Designing a minibinder against a Hymenobacter DUF2314 domain-containing protein

Target sequence: MLLLLPIGCGPTDPPLTQAPPAEAVAPAPAATPARAVRPVFDVPALARLNIDQLRTALGPVAGPDTEPTAAERKEGIVEWAKQFKHDTTTLRVSYDVNTRQVIDFFITSAHGRATNYGPWLQLAHISPQDPRWSIEPFAMPGRPGVYLGVRVAPK

Starting binder sequence: MKYDVIIAYQEGGKIHIFEIGPIEVDGTFLDDDDDLYIVFPKSELSRLPDPLKLRQPFFLEYQDDDEAIFLVRYKGKNYFIVARKI

Modelled complex:
């Protein structure tokens, strides 16, 4: 059932509501210095690699390892993602299909959710105050202040 | 098997939610790491918004007995797909 218009970019890009039921993603509390957490992914080092080099460095993709089909590329799909798991940490890497360059990373863990996204940044070897990184915590839909993970992208 | 589906995305510090409603799925499966993967049938594709039509994996971000939440990137946006078992 398609009660909603297609979701996409451009003139048909419909956030059919400008805000879901009055929800706002409040800025997460600044990452409190936790006890030393060993990084699982050195994201700053990985961000220097293209997706093919990154896959070689990290090993097998977790879950399906796919690329866009010819039909999908014809429809204008130029971004894709691969996922890697080490220990209980998951790193989702988005990339440009044509240039193979990394666009961003999404970090989450087996605990799945938190009210403080700082530990995910530590697991990714990113300081929350590092001006080289765009840091965007992702709130669980319908539960403001509860996060599913954190997106990081080089500025 | 039917799931009650919504799609959401985060932009400008706000979450935008779109209710899709019940969708009959072709199947679900767990991969070798117990990650859930939902397959939507081709007969439902005309009803689905574009992010649900991709063969890109819906990366499981949360799962309990009642619901699963997936992340998919589509045309520069990150979408959550929330699927609740009916």
């Amino acid at each position: 059932m398609l009660l909603l218009l297609p979701i996409g970019c451009g003139p048909t890009d419909p956030p059919l509501t400008q805000a879901p039921p009055a929800e706002a993603v409040a800025p997460a509390p600044a990452a409190t210095p936790a006890r030393a957490v060993r990084p699982v992914f050195d994201v700053p080092a990985l961000a220097r690699l293209n997706i093919d080099q990154l896959r070689t460095a990290l090993g097998p993709v977790a879950g399906p390892d796919t690329e866009p089909t010819a039909a999908e590329r014809k429809e204008g799909i130029v971004e894709w993602a691969k996922q890697f798991k080490h220990d209980t940490t998951t790193l989702r890497v988005s990339y440009d299909v044509n240039t193979r360059q990394v666009i961003d990373f999404f970090i989450t863990s087996a605990h799945g959710r938190a009210t403080n996204y700082g530990p995910w940044l530590q697991l990714a070897h990113i300081s929350p105050q590092d001006p080289r990184w765009s840091i965007e915590p992702f709130a669980m839909p319908g539960r403001p202040g509860v996060y599913l993970g954190v997106r990081v992208a080089p500025k | 098997m039917k799931y009650d589906v919504i799609i959401a995305y985060q932009e400008g510090g706000k979450i935008h939610i779109f209710e899709i409603g019940p969708i009959e799925v072709d199947g679900t499966f767990l991969d070798d790491d117990d990650d859930l993967y939902i397959v939507f049938p081709k007969s439902e594709l005309s009803r689905l918004p574009d992010p649900l039509k991709l063969r890109q994996p819906f990366f499981l971000e949360y799962q309990d007995d009642d619901e699963a939440i997936f992340l998919v990137r589509y045309k520069g946006k990150n979408y959550f797909i929330v699927a609740r078992k009916i």

All structures and outcomes here come from computation, and no affinity has been measured.

1. Under Arg47 to Glu, predicted binding to the target is essentially unaffected. This position on the binder's helix makes no steady target contact with either side chain, which probably explains why reversing its charge matters so little. The starting design remains the parent, the best design so far.

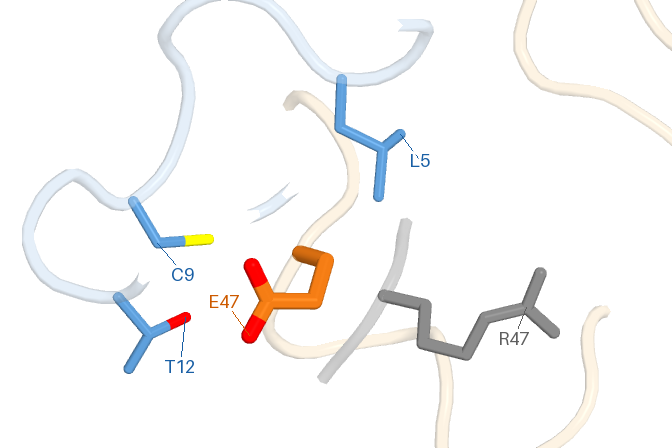
Arg47 to Glu, with the old binder overlaid on the new pose near target Leu5, Cys9 and Thr12 (old side chain gray, new orange, target residues blue). Each close-up shows one of several predicted models, with close polar atoms joined by dashes; a bond that most other predictions lack is treated as absent in the text.

2. When you put Gln10 to Arg into the binder, predicted affinity falls sharply. Gln10, on the first strand, packs against target Val25 and Phe138 and hydrogen bonds to Glu136 and the backbone of Pro137 and Ala139. Arginine might seem a good partner for Glu136, but the candidate finds no reliable pose. Likely the site needs a compact amide that both donates and accepts hydrogen bonds. The parent stays.

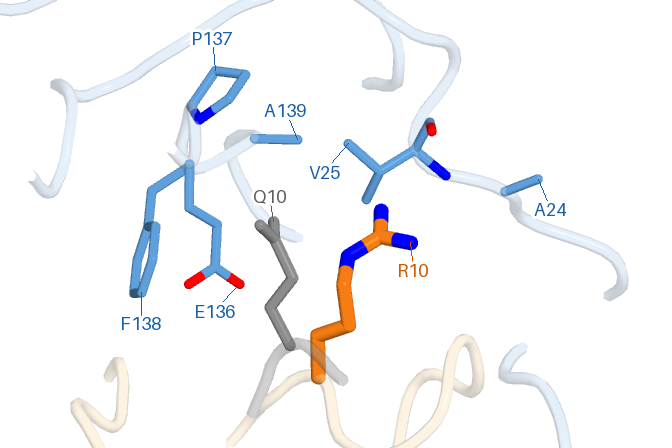
Gln10 to Arg, overlaid on the parent's pose beside target Val25 and Glu136 through Ala139.

3. Together, Ile17 to Lys, Phe18 to Asn and Leu71 to Ser make the binder bind better in the prediction. Position 17, on the second strand, only grazes the target before and after, while position 18 gives up packing on target Pro15 and Leu16. On the sixth strand, Leu71 lay against target Arg92, Phe106 and Phe138; serine hydrogen bonds to Arg92 instead. The pose shifts, and binder Glu61 gains a salt bridge and Asn78 a hydrogen bond to that same arginine. Binder Arg55 also reaches the backbone of target Glu67, though Phe80 leaves target Pro141. Better polar pairing around Arg92 is a plausible cause, but no single mutation can be credited. This candidate becomes the parent.

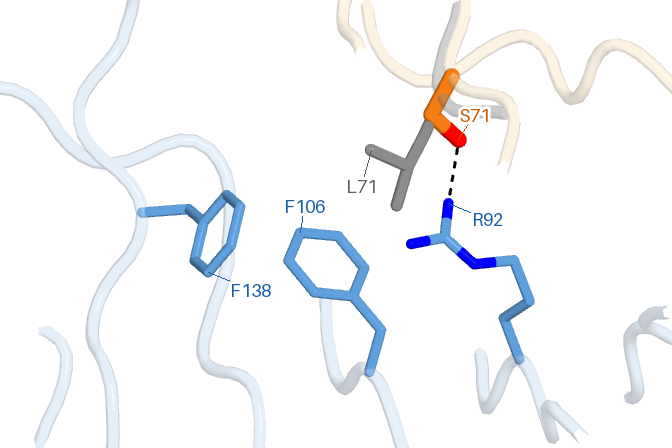
Leu71 to Ser, with target Arg92, Phe106 and Phe138.

4. With Arg55 to Asn and Tyr62 to Phe, the binder's modelled hold loosens greatly. In the parent, the loop residue Arg55 forms a salt bridge with target Glu72 and hydrogen bonds to the Glu67 backbone. Tyr62, on the fifth strand, rests against target Gly112, Arg113 and Met140. Short, neutral asparagine cannot replace the salt bridge, while phenylalanine keeps the ring and loses only the hydroxyl. That makes position 55 the likelier culprit, but the candidate docks too uncertainly to tell, and is dropped.

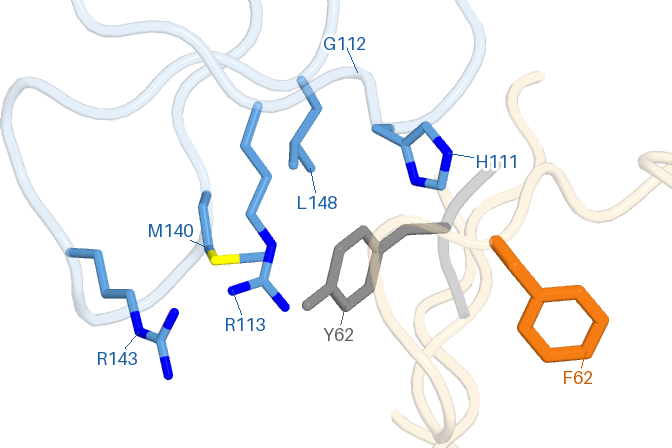
Tyr62 to Phe, with target Gly112, Arg113, Met140 and their neighbors.

5. In silico, the Leu54 to Arg candidate's affinity is on par with the parent's. This loop leucine has no steady contact in the parent, and arginine adds a salt bridge to target Glu75. However, binder Glu61 and Phe80 lose their packing on target Phe106, and Asn78 loses its bond to Arg92. The gain and losses may cancel, and the parent is unchanged.

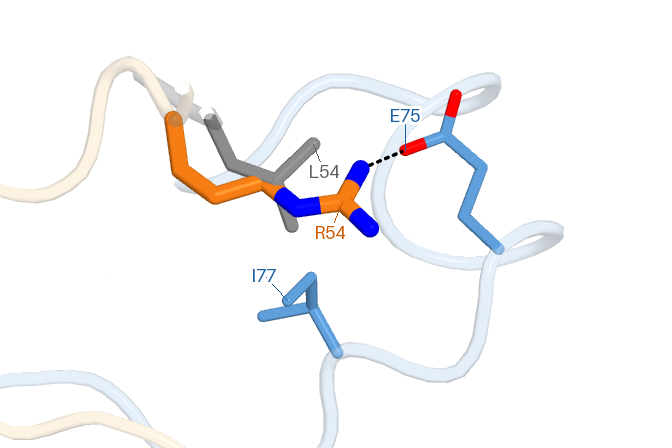
Leu54 to Arg, with target Glu75 and Ile77.

6. The Asp35 to Asn candidate is predicted to bind worse. Neither residue makes a steady target contact from this spot on the fourth strand. The pose shifts, but the contacts do not explain the decline. Asp35 is kept.

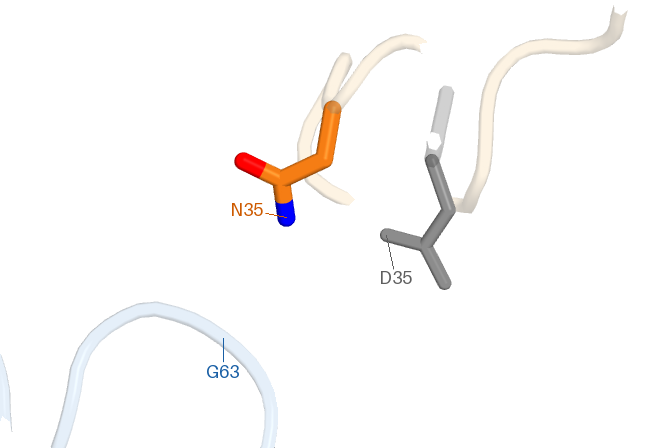
Asp35 to Asn, near target Gly63.

7. Under Ile15 to Lys, Lys17 to Ala and Arg73 to Met, predicted binding is far worse. Ile15, on the second strand, pairs its backbone with target Glu23 and packs against Glu23, Val25 and Ala139, while Lys17 only brushes the target. Arg73, on the sixth strand, forms salt bridges with target Glu79 and Asp104, despite sitting near target Arg151. Methionine cannot make those bridges, and lysine brings charge to a largely nonpolar contact. Either could be why no dependable pose emerges. None of these mutations is kept.

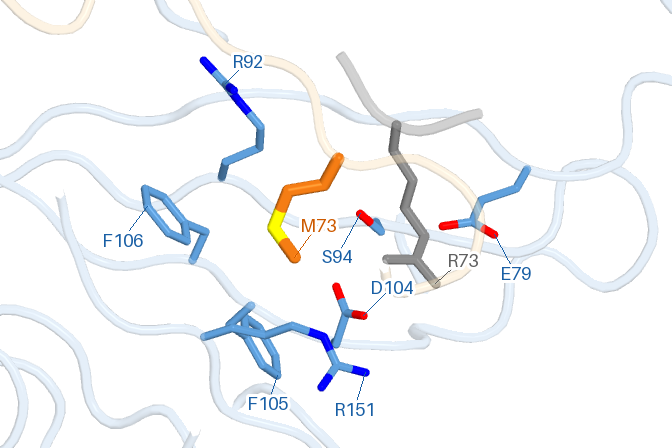
Arg73 to Met, with target Glu79, Asp104, Arg151 and nearby residues.

8. When you put Ile15 to Arg, Gln56 to Asn and Tyr62 to Ala into the binder, computed affinity drops steeply. Position 15 again receives a long, charged side chain. The loop residue Gln56, which packs on target Trp80, is shortened, and position 62 loses the ring that covered target Arg113 and Met140. Lost packing is a reasonable guess, but the binder cannot be placed with confidence and the blame cannot be divided. The parent stands.

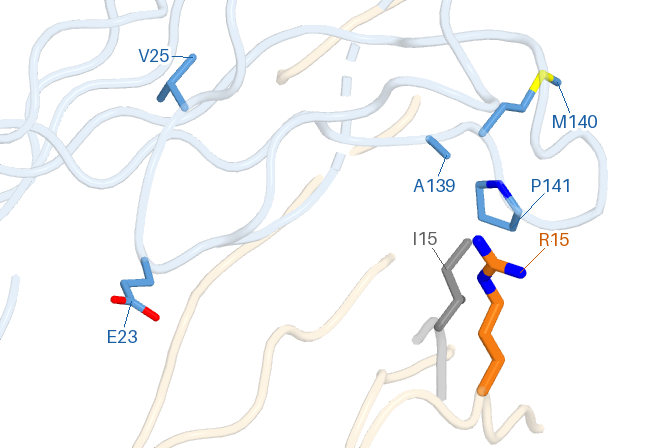
Ile15 to Arg, with target Glu23, Val25 and Ala139 through Pro141.

9. Ser71 to Pro and Asn78 to Ile make the binder bind much worse in the model. Both original residues hydrogen bond to target Arg92, and Asn78, on the seventh strand, also packs on Phe138. Neither new side chain can form such a bond. Proline also lacks the backbone NH used in strand pairing, so it may distort the binder's sheet. There is no trustworthy pose, and the pair is discarded.

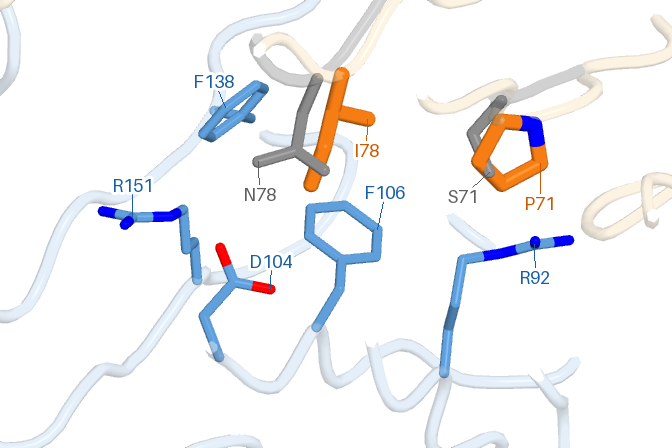
Ser71 to Pro and Asn78 to Ile, with target Arg92, Phe106, Phe138 and their neighbors.

10. With Arg55 to Lys, Glu61 to Pro and Arg84 to Leu, the predicted hold loosens drastically. Lysine retains the charge that faces target Glu72, and Arg84 has no steady contact to lose. Glu61 to Pro looks the most disruptive, since it removes the salt bridge to target Arg92 and puts proline in the fifth strand. That remains an inference, as the candidate has no convincing pose. The parent carries on.

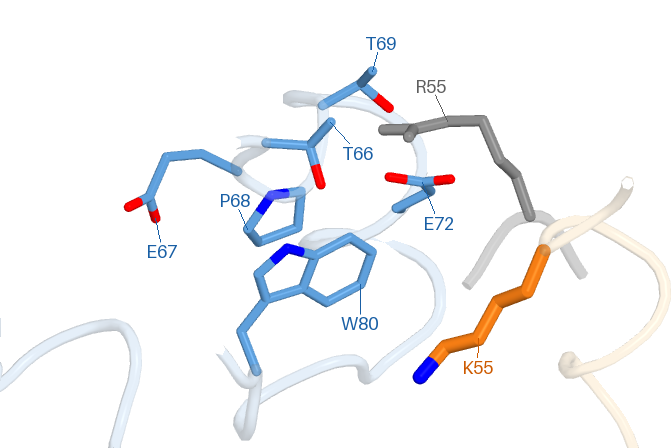
Arg55 to Lys, overlaid on the parent's pose near target Glu67, Glu72 and Trp80.

11. In silico, the affinity of the candidate with Gly76 to Thr and Phe80 to His declines relative to the parent. The backbone of the loop residue Gly76 hydrogen bonds to target Glu79, whereas threonine hardly reaches it. Phe80, on the seventh strand, packs against target Phe106, Phe138 and Leu148, but the smaller, more polar histidine keeps only Phe138 as the pose shifts. The loop may need glycine's flexibility, the patch may need a hydrophobic ring, or both. Neither mutation is kept.

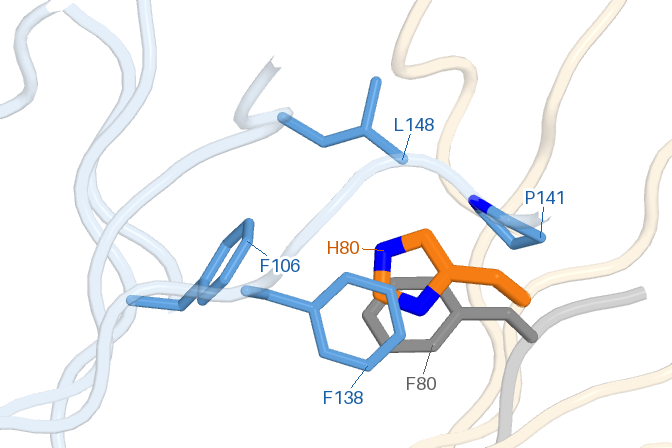
Phe80 to His, with target Phe106, Phe138, Pro141 and Leu148.

12. The candidate with Gln10 to His, Leu54 to Val and Phe59 to Met is expected to bind worse. Histidine keeps contact with target Phe138 and the Ala139 backbone but loses Val25, Glu136 and Pro137. Position 54 has no steady contact either way. Phe59, on the fifth strand, spans target Ala81, Lys82, Gln83 and Arg92, while methionine touches only Gln83. The shifted pose adds contacts elsewhere, including binder Asn78 to target Asp104, and drops others. The losses at positions 10 and 59 probably dominate, and the parent stays.

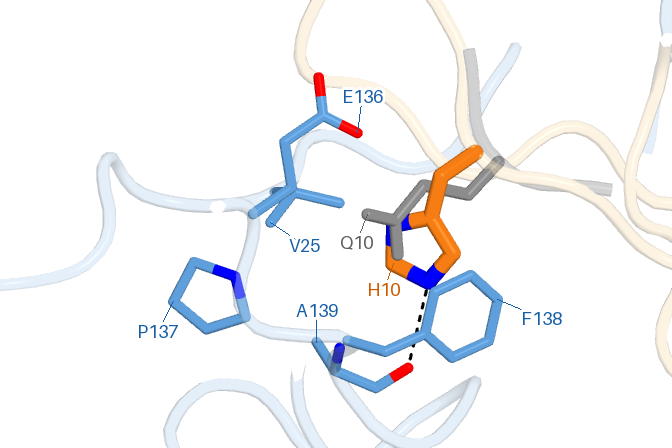
Gln10 to His, with target Val25 and Glu136 through Ala139.

13. Under Ile15 to Val and Leu54 to Ala, predicted binding is better. Valine preserves the backbone pairing and packing with target Glu23 but no longer reaches Val25 or Ala139, and position 54 still has no steady contact. The pose shifts, returning binder Phe80 to target Pro141. Meanwhile, binder Glu61, Ile69 and Asn78 lose contacts with target Phe106, Leu148 and Arg92, respectively. Smaller side chains may let the binder settle better, though the contacts give no clear explanation. This is the new parent.

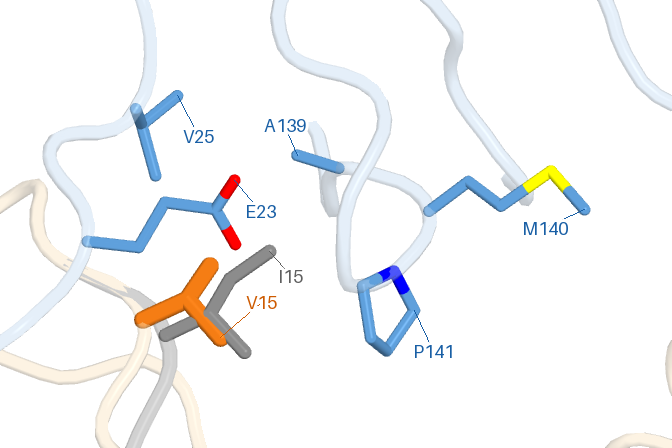
Ile15 to Val, with target Glu23, Val25 and Ala139 through Pro141.

14. When you put Gln10 to Glu, Lys17 to Gln and Asn78 to Gln into the binder, modelled affinity falls a long way. Gln78 still packs on target Phe138, and position 17 loses only a glancing contact. Glu10, however, retains none of glutamine's contacts, and binder Ala8 leaves target Pro141 as the pose shifts. Position 10 is the likely cause: a carboxylate cannot donate hydrogen bonds as the amide does, and target Glu136 would repel it. The candidate is set aside.

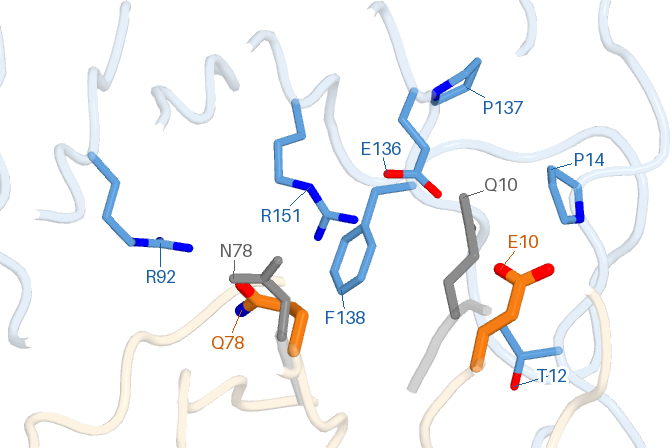
Gln10 to Glu and Asn78 to Gln, with target Arg92, Glu136, Pro137, Phe138 and nearby residues.

15. Asn78 to Ile alone makes the binder bind better in the prediction. In this parent, Asn78 has already lost its bond to target Arg92 and only packs on Phe138. Isoleucine covers both Phe138 and Phe106, and a branched hydrocarbon should suit those rings. This points toward the proline as the trouble in candidate 9, although the parents differ. The candidate becomes the parent.

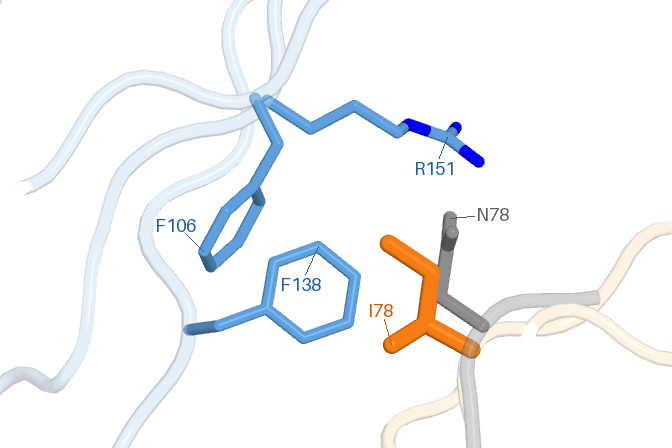
Asn78 to Ile, with target Phe106, Phe138 and Arg151.

16. With Asp35 to Asn, the predicted hold on the target is about unchanged. Asp35 now hydrogen bonds to target His111, and asparagine loses that contact, so the bond seems to contribute little. The same mutation hurt in candidate 6, which suggests its effect depends on the parent. Asp35 stays.

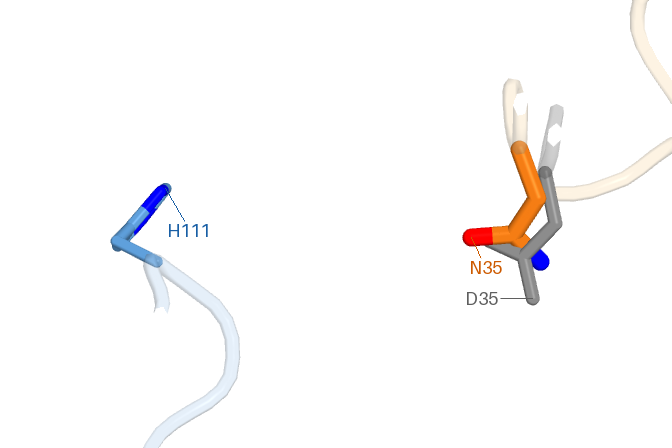
Asp35 to Asn, with target His111.

The best design overall is candidate 15, which has a confidently modelled interface and is predicted to bind far better than the start. It carries Ile15 to Val, Ile17 to Lys, Phe18 to Asn, Leu54 to Ala, Leu71 to Ser and Asn78 to Ile.

Final binder sequence: MKYDVIIAYQEGGKVHKNEIGPIEVDGTFLDDDDDLYIVFPKSELSRLPDPLKARQPFFLEYQDDDEAIFSVRYKGKIYFIVARKI

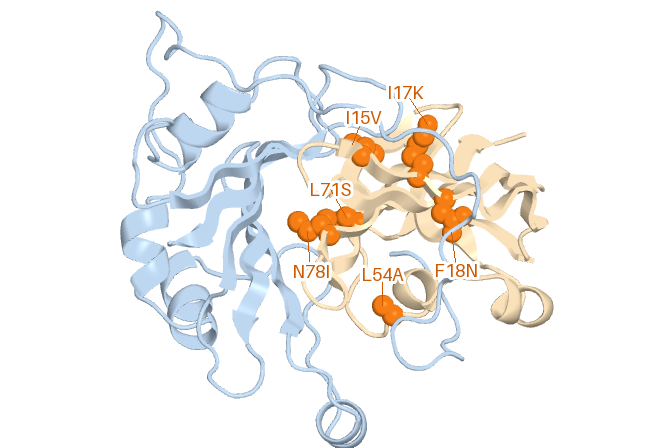
The final complex, with the target pale blue, the binder pale orange and the side chains that differ from the start as orange spheres.

For this target, the predictions favor a hydrophobic binder surface over target Phe106, Phe138, Met140, Pro141 and Leu148, supplied by Ala8, Ile69, Ile78, Phe80 and Val82. Beside it they favor glutamine at binder position 10, bonded to target Glu136 and the adjoining backbone, and a compact nonpolar residue at position 15, whose backbone pairs with target Glu23.

Around that core, the favored design matches charges: binder Arg55 with target Glu72, Glu61 with Arg92, Arg73 with Glu79 and Asp104, and Lys17 with Glu23. It also keeps aromatic rings at binder positions 59 and 62, glycine at 76 and serine at 71. These were only changed alongside other residues, so their individual importance is less certain.

The predictions argue against replacing Gln10 and, more tentatively, against long positive side chains at position 15, proline within the strands and a polar ring at position 80. Binder positions 47 and 54 appear to leave the most freedom.